Interviewer: The target is a DUF4168 domain-containing protein from Spirulina subsalsa.

Target sequence: MAVAASEQTTVNHYIAQASGAAISERELAQFVSAWQKLGEIELAFRESAVEIVEEQGFTPERFNAILEAFRNQAEPTPALTNQEKEKLDTIVAQIEPLRQRTQVQMENALQSEGLAPDRFSEIYNTIQQDETLQQRVQQMMESQIGQ

Starting nanobody, numbered sequentially: QVQLVESGGGLVQAGGSLRLSCAASGRTFSISVMGWFRQAPGKEREIVGAIFLLAGVTYYADSVRGRVTISRDYAQNTVYLQMNSLKPEDTAVYYCAAGPDFLNLRVKREEEYDYWGQGTQVTVSS

Modelled complex:
């Protein structure tokens, strides 16, 4: 009874948490840690993308306006110079691999914490609908120095 | 400095489907989350769902869970709201919204979204 019940209770606990009905203290800690890692990774991506665009001499606003014109099959205003065309090709060539590596880093961050992507989203949704859990998660993040 | 344009609204029969689009332009590197909100006549605006653009994490309000899907197209800075099994109570103006913060505890709150589209009408008839 004790050994079999203990093992069965452990399996049932994980199964219940997969349904999103209950979240243990351990799983909530894994979620908070994963959340903070995802945030750091996203910030690093945004900083790197802005640097790539600015190093080629575009403001982010000019760059995005050019992309919008291309999406609409319209001419950018002002028109692109040949030098700008070369710089845009360089930016695209640099950002796409950066984006792909960033998405891999995010997947790895979730896996390192033991959370499947669907379970992460399920916990996130549960927290959004439970103000007590929201306060708990916010306190957990505030208590983690150097995050 | 981000502009959002919704499209795809219209009239649809109950039980039908509709896909809304939201195209973002301008300084789009400054946004991390895009959300869909709706406002039915005489009601407060409420979240339908949201997506964190790079991470792919989604949120859906309980009232639409299982009937809607949010997806993204990175190359076009566009987010889609696929709505299925539509009901007359889904009739509302649907707004696209975008905000600068990564994952947070306030995804349902309008204050998290700095940029808003003008809205597109969805009408579901019996």
């Amino acid at each position: 009874m004790a050994v079999a019940a203990s093992e069965q209770t452990t399996v049932n606990h994980y199964i219940a948490q997969a349904s999103g009905a209950a979240i243990s203290e351990r799983e909530l800690a894994q979620f908070v840690s994963a959340w903070q890692k995802l945030g750091e990774i996203e910030l690093a991506f945004r900083e790197s993308a802005v640097e790539i665009v600015e190093e080629q001499g575009f403001t982010p606003e000019r760059f995005n306006a050019i992309l919008e014109a291309f999406r609409n099959q319209a001419e950018p205003t002002p028109a692109l110079t040949n030098q700008e065309k070369e710089k845009l090709d360089t930016i695209v060539a640099q950002i796409e691999p950066l984006r792909q590596r960033t998405q891999v880093q995010m997947e790895n961050a979730l896996q390192s914490e033991g959370l499947a992507p669907d379970r992460f989203s399920e916990i996130y949704n549960t927290i959004q609908q439970d103000e007590t859990l929201q306060q708990r998660v916010q306190q957990m993040m505030e208590s983690q120095i150097g995050q | 400095q981000v502009q959002l344009v919704e499209s795809g609204g219209g009239l649809v029969q109950a039980g039908g489907s509709l896909r809304l689009s939201c195209a973002a332009s301008g300084r789009t590197f400054s946004i991390s989350v895009m959300g869909w909100f709706r406002q039915a006549p005489g009601k407060e605006r409420e979240i339908v769902g949201a997506i964190f653009l790079l991470a792919g994490v989604t949120y859906y309000a309980d009232s639409v869970r299982g009937r809607v899907t949010i997806s993204r197209d990175y190359a076009q800075n566009t987010v889609y709201l696929q709505m299925n099994s539509l009901k007359p109570e889904d009739t509302a103006v649907y707004y696209c919204a975008a905000g600068p913060d990564f994952l947070n505890l306030r995804v349902k709150r309008e204050e998290e979204y700095d940029y808003w589209g003008q809205g597109t009408q969805v009408t579901v008839s019996s």

Designer: All structures and binding effects here are model predictions, so experiments might show something different.

Interviewer: In the model, does Gly26→Pro/Ser30→Asn/Val57→Asn/Asn104→Phe tighten or loosen the complex?

Designer: It loosens the modelled complex greatly, leaving no reliable pose. In the starting template, Val57 in CDR2 rests against the target's Phe120 and Tyr124, a patch that may suit polar asparagine poorly. The other changes could matter as much.

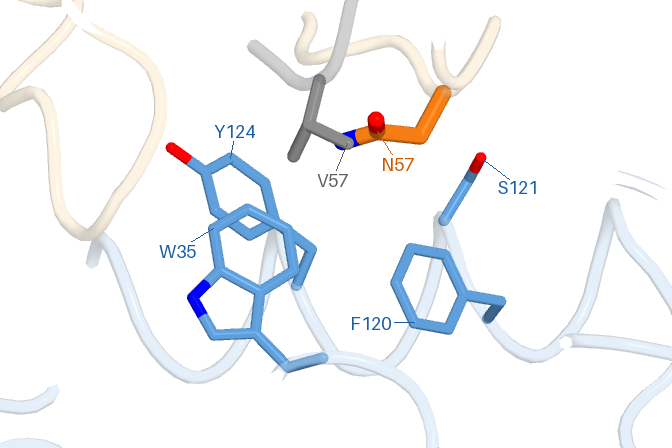
Val57→Asn near target Phe120 and Tyr124, with the old side chain gray, the new one orange and target residues blue. These views use one predicted model apiece and draw its polar contacts as dashes; the description keeps to bonds found in a majority of the models.

Interviewer: How would Arg27→Lys/Ile31→Thr/Tyr59→Lys/Arg106→Tyr affect engagement?

Designer: Predicted engagement weakens sharply, and the binder cannot be placed with confidence. Of the replaced residues, only Tyr59 has substantial contacts, with target Tyr124, Asn125 and Gln128, so losing its ring is a plausible cause.

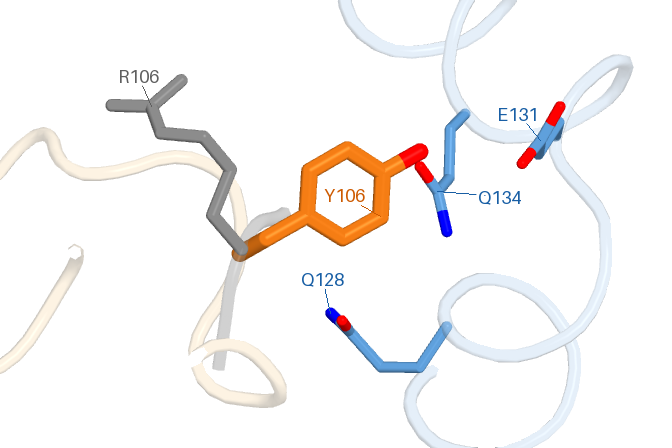
Arg106→Tyr, overlaid on the template's pose, near target Gln128, Glu131 and Gln134.

Interviewer: Is Ser32→Arg/Leu103→Val/Leu105→Phe a stronger binder than the template, or a weaker one?

Designer: Far weaker in the prediction, again without a dependable pose. Ser32 in CDR1 hydrogen-bonds to target Glu42 and Arg46, where arginine could bring crowding and charge repulsion. Both CDR3 leucines lie against target Trp35, and their replacements may fit it less well.

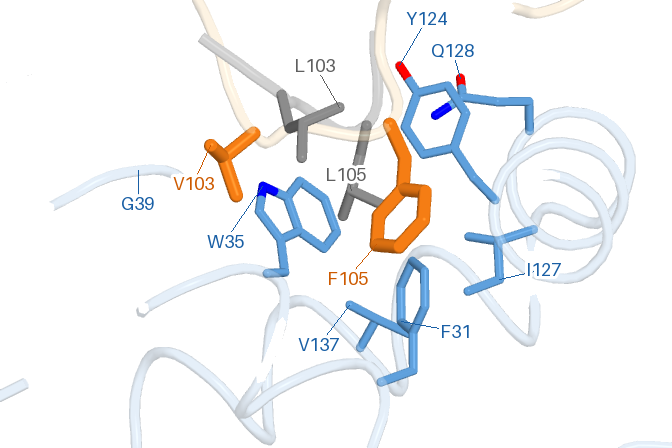
Leu103→Val/Leu105→Phe, overlaid on the template's pose, near target Trp35, Tyr124 and Val137.

Interviewer: Does Gly26→Tyr/Phe29→Tyr/Val107→Gln leave binding better or worse?

Designer: Worse, as computed. Tyr29 keeps target Phe63 but trades Ala49 for Ile95, nonpolar surroundings that probably offer its hydroxyl little. Gln107 hydrogen-bonds to target Tyr124 in place of valine's packing, while the binder's Leu103 and Asn104 lose that tyrosine.

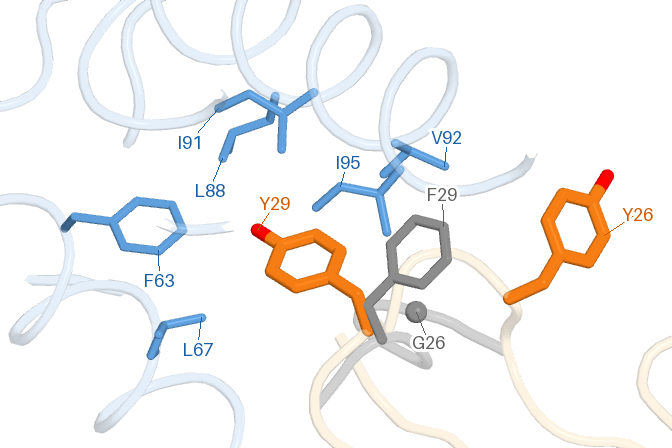
Gly26→Tyr/Phe29→Tyr, with the old binder overlaid on the new pose, near target Phe63, Val92 and Ile95.

Interviewer: Give me a call on Phe52→Arg/Phe102→His/Leu103→Gln: keep, cut or indifferent?

Designer: Keep; predicted binding improves, and this becomes the template. Phe52 lay against target Tyr124, whereas Arg52 meets Trp35 and forms a salt bridge with Glu42. His102 stays beside target Gly39 and Glu42. The binder's Gln103 gives up leucine's packing but retains its backbone bond to Trp35. The charge pairing may help, though nothing isolates it.

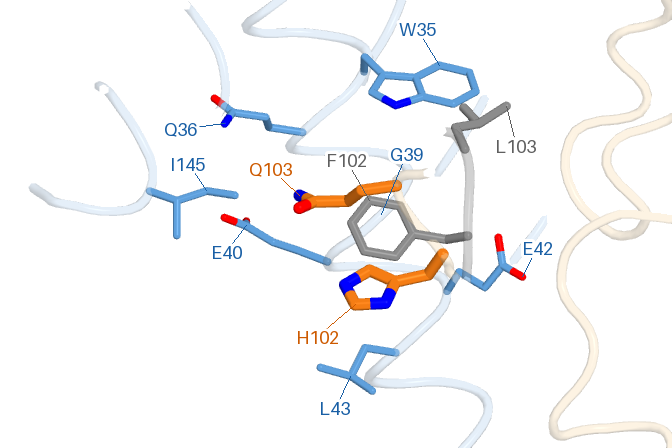
Phe102→His/Leu103→Gln near target Trp35, Gly39, Glu42 and Leu43.

Interviewer: Does Val33→Ile/His102→Gln/Gln103→Leu tighten or loosen the complex?

Designer: It loosens the predicted complex. Position 33 has no lasting contact either way, and Gln102 loses target Leu43. The binder's Leu103 adds packing with Trp35, while its Ser25 and Tyr74 lose contacts elsewhere. These shifts don't identify a clear cause.

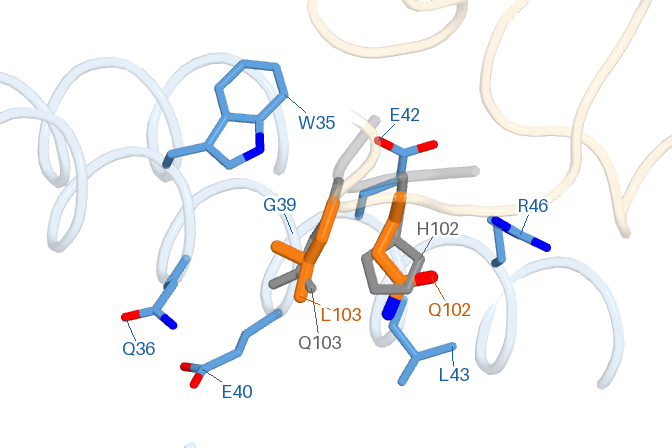
His102→Gln/Gln103→Leu near target Trp35, Gly39 and Glu42.

Interviewer: What would Gly26→Lys/Ser32→His/Leu105→Ser do to engagement?

Designer: The model weakens it drastically and finds no convincing pose. Leu105 sits among target Phe31, Trp35, Tyr124, Val137 and Met141, a hydrophobic pocket that serine would probably leave empty. Histidine may also be too large for Ser32's place.

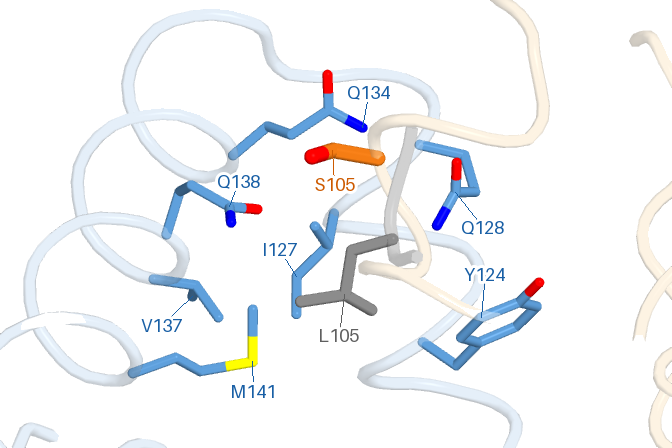
Leu105→Ser, overlaid on the template's pose, near target Tyr124, Val137 and Met141.

Interviewer: Is Ser32→Lys/Thr58→Gly/Tyr59→Ser/Pro100→Arg stronger or weaker?

Designer: Much weaker by prediction, with its placement uncertain. Ser32 and Pro100 both hydrogen-bond to target Arg46, so positive charges there could be repelled. The mutant also removes Tyr59's ring from target Gln128 and Gln129, and glycine may loosen the backbone that bonds to Asn125.

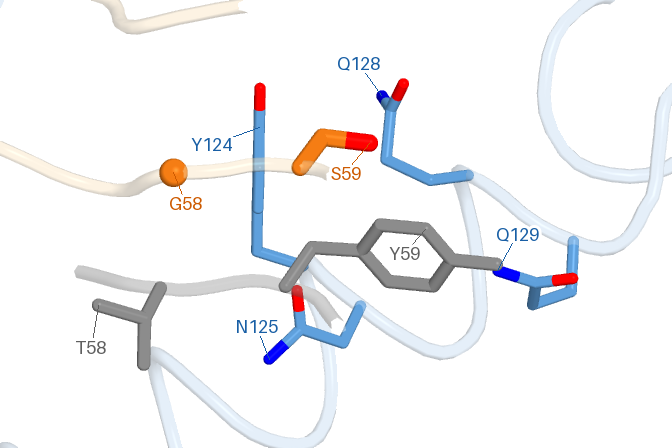
Thr58→Gly/Tyr59→Ser near target Asn125, Gln128 and Gln129.

Interviewer: Is binding better or worse with Ser32→Arg/Tyr59→Arg/His102→Ala/Gln103→Leu?

Designer: Far worse in the model, with no trustworthy pose. Alanine offers less surface than His102 to target Glu42 and Leu43, and Tyr59's ring goes again. Every larger residue at position 32 has accompanied a lost pose, suggesting limited room, although always alongside other changes.

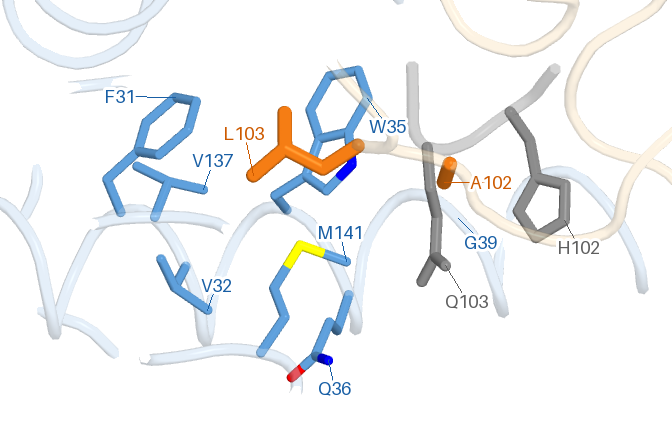
His102→Ala/Gln103→Leu near target Trp35, Gln36 and Gly39.

Interviewer: What is your call on Gly26→Lys/Phe29→Tyr/Ala55→Gly/Leu105→Phe?

Designer: Cut; predicted binding worsens greatly. Lys26 gains a salt bridge with target Asp89 and Phe105 still occupies the Trp35 pocket, but the pose shifts. Tyr29 loses target Ala49 and Val50, and the binder's residues 29, 30 and 32 lose their bonds to Arg46. The larger side chains may displace the loops.

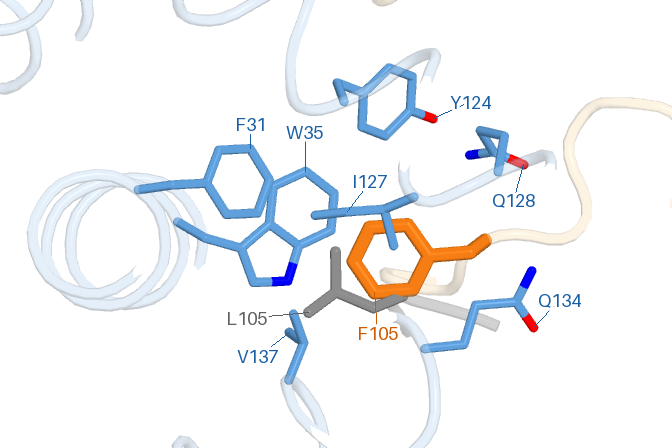
Leu105→Phe near target Phe31, Trp35, Tyr124 and Val137.

Interviewer: Does Ala55→Ser/Pro100→Thr/His102→Gln tighten or loosen things?

Designer: It tightens the modelled complex and becomes the template. Ser55 only grazes target Met106, Thr100 preserves the backbone bond to Arg46, and Gln102 keeps histidine's neighbours. The binder's Arg52 gains target Tyr124 but loses its salt bridge, so the contacts don't readily explain the improvement.

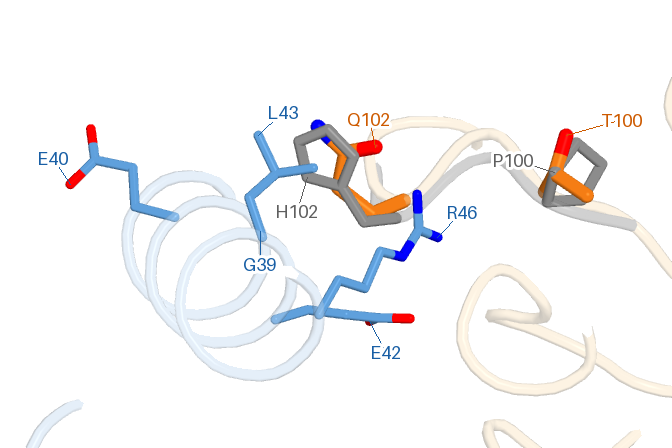
Pro100→Thr/His102→Gln near target Glu42, Leu43 and Arg46.

Interviewer: How does Ser30→Phe/Asp101→Gln/Gln102→Phe/Asn104→Thr affect engagement?

Designer: Computed engagement falls steeply. Phe30 adds contact with target Leu67, and Phe102 with Arg46, but the pose moves and Ser32 loses its bonds to Glu42 and Arg46. The rings may push the binder out of position, even though Arg52's salt bridge returns.

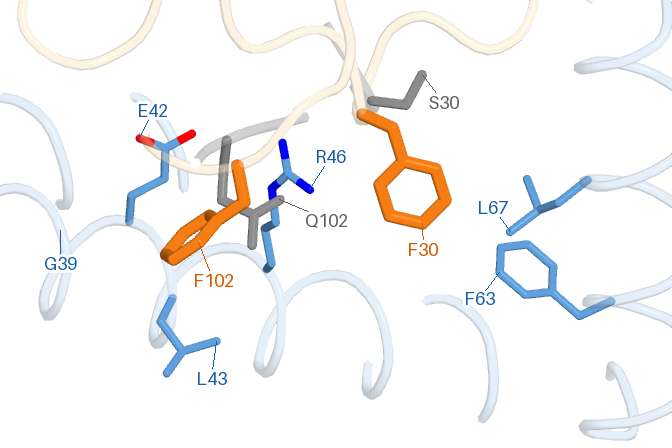
Ser30→Phe/Gln102→Phe, with the old binder overlaid on the new pose, near target Glu42, Arg46 and Leu67.

Interviewer: Is Arg27→Val/Ser30→Gly/Val107→Phe stronger or weaker than the template?

Designer: Much weaker, the model predicts. Val107 holds target Gln128 through both packing and a backbone bond, whereas Phe107 meets Tyr124 instead. The binder's Arg52 loses that tyrosine, perhaps crowded out. In CDR1, Val27 makes no lasting contact and Gly30 keeps its backbone bond to target Arg46.

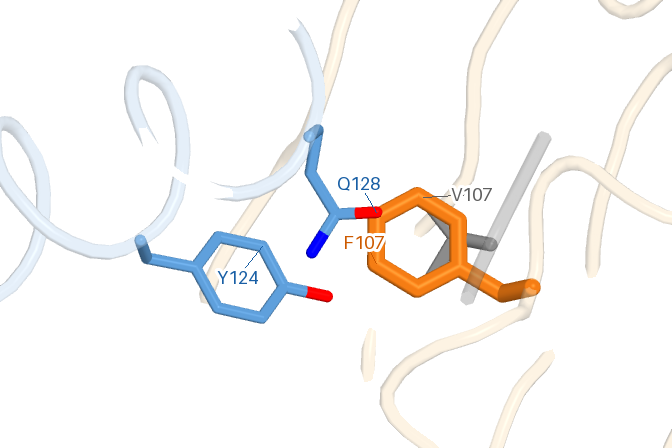
Val107→Phe near target Tyr124 and Gln128.

Interviewer: Does Arg52→Phe/Gln102→Phe/Gln103→Leu bind better or worse?

Designer: Far worse, by prediction. These changes restore the starting residues. Phe52 keeps target Trp35 and Tyr124, Phe102 loses Leu43, and Leu103 adds packing with Trp35. Such modest differences hardly explain the drop, but the polar set again fares better as a group.

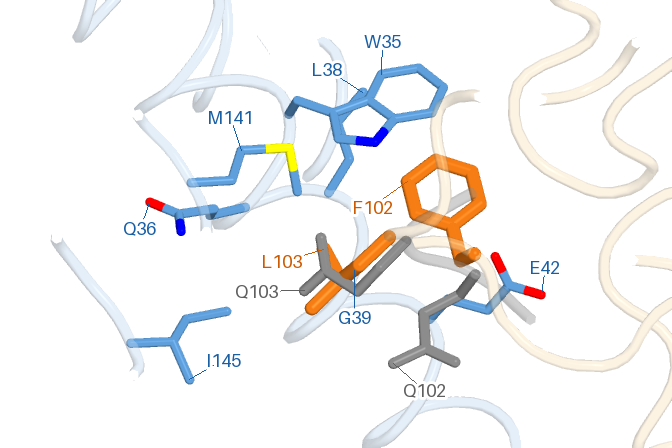
Gln102→Phe/Gln103→Leu near target Trp35, Gly39 and Glu42.

Interviewer: Keep, cut or indifferent on Gly26→Glu/Val57→Ala/Thr58→Tyr/Tyr59→Leu?

Designer: Cut; modelled binding is much worse. Ala57 still reaches target Phe120 and Tyr124, and Leu59 touches more neighbours than tyrosine does. However, Tyr58's backbone bonds to target Ser121 instead of Asn125, and the binder's Leu54 and Tyr74 lose their bonds to target Gln103. CDR2 may be seated less well.

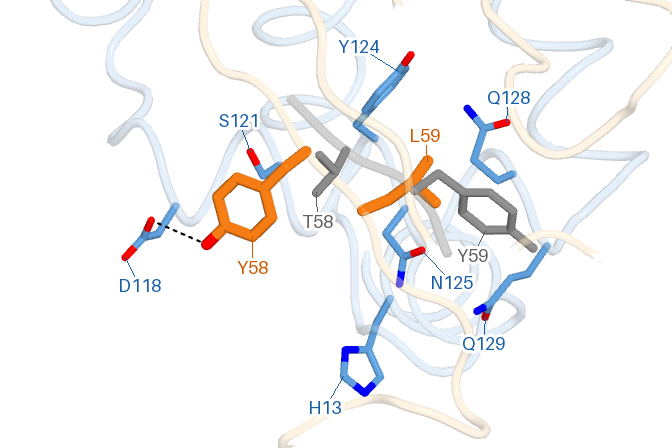
Thr58→Tyr/Tyr59→Leu near target Ser121, Asn125 and Gln128.

Interviewer: Does Gly26→Asp/Leu54→Gln/Asn104→Ile/Lys108→Leu tighten or loosen the complex?

Designer: It tightens the predicted complex, so all four changes are kept. Gln54 retains leucine's contacts with target Glu42, Phe45 and Met106, Leu108 stays against Gln128, and Asp26 and Ile104 only brush the target. The binder's Val5, Ser25 and Arg27 gain target Arg71, Leu67 and Pro60, respectively. That broader footprint may outweigh the bonds Ser30 and Ser32 lose to Arg46.

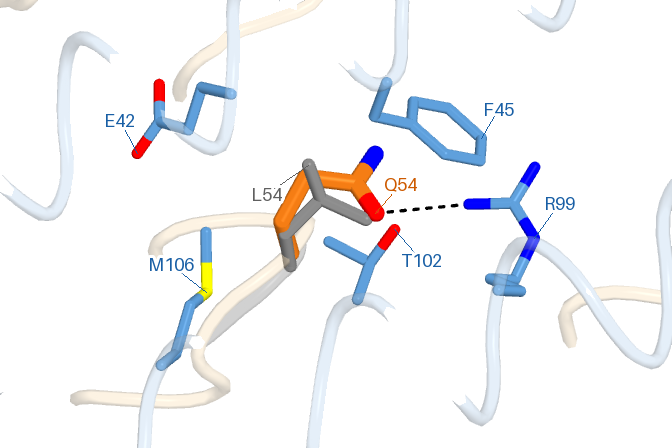
Leu54→Gln near target Glu42, Phe45 and Met106.

Interviewer: Which design is best overall?

Designer: That last mutant, predicted to bind far better than the start, with a confidently modelled interface. It carries Gly26→Asp/Phe52→Arg/Leu54→Gln/Ala55→Ser/Pro100→Thr/Phe102→Gln/Leu103→Gln/Asn104→Ile/Lys108→Leu.

Its sequence is: QVQLVESGGGLVQAGGSLRLSCAASDRTFSISVMGWFRQAPGKEREIVGAIRLQSGVTYYADSVRGRVTISRDYAQNTVYLQMNSLKPEDTAVYYCAAGTDQQILRVLREEEYDYWGQGTQVTVSS

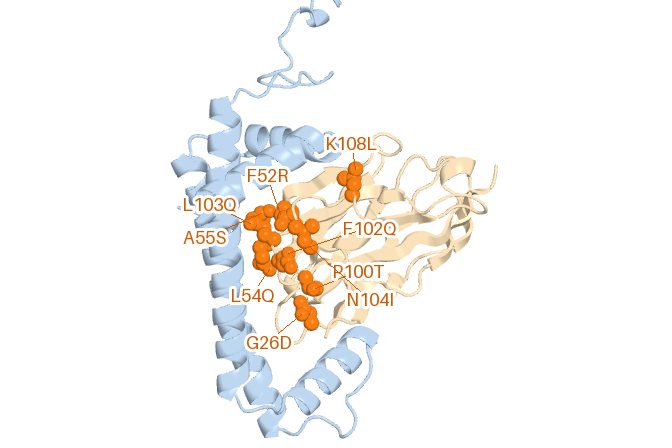
The whole final complex, with the target pale blue, the binder pale orange and side chains that differ from the start as orange spheres.

Interviewer: What does this target want from a binder?

Designer: The predictions favor hydrophobic anchors with polar residues between them. The binder's Phe29 meets target Ala49, Val50, Val53 and Ile95, Val57 meets Phe120 and Tyr124, and Leu105 meets Trp35, Ile127 and Val137. Around target Trp35 and Glu42, they favor a small hydrogen-bonding Ser32, glutamines at binder positions 54, 102 and 103, and Arg52, whose salt bridge is present in the final model. Tyr59, Val107 and Leu108 cover target Gln128, while Thr58's backbone holds Asn125.

They disfavor large or positive residues at binder position 32, tyrosine at 29, replacing Tyr59, Leu105 or Val107, and restoring the hydrophobic trio at 52, 102 and 103. Every mutant combines several changes, so each single-position preference remains an inference.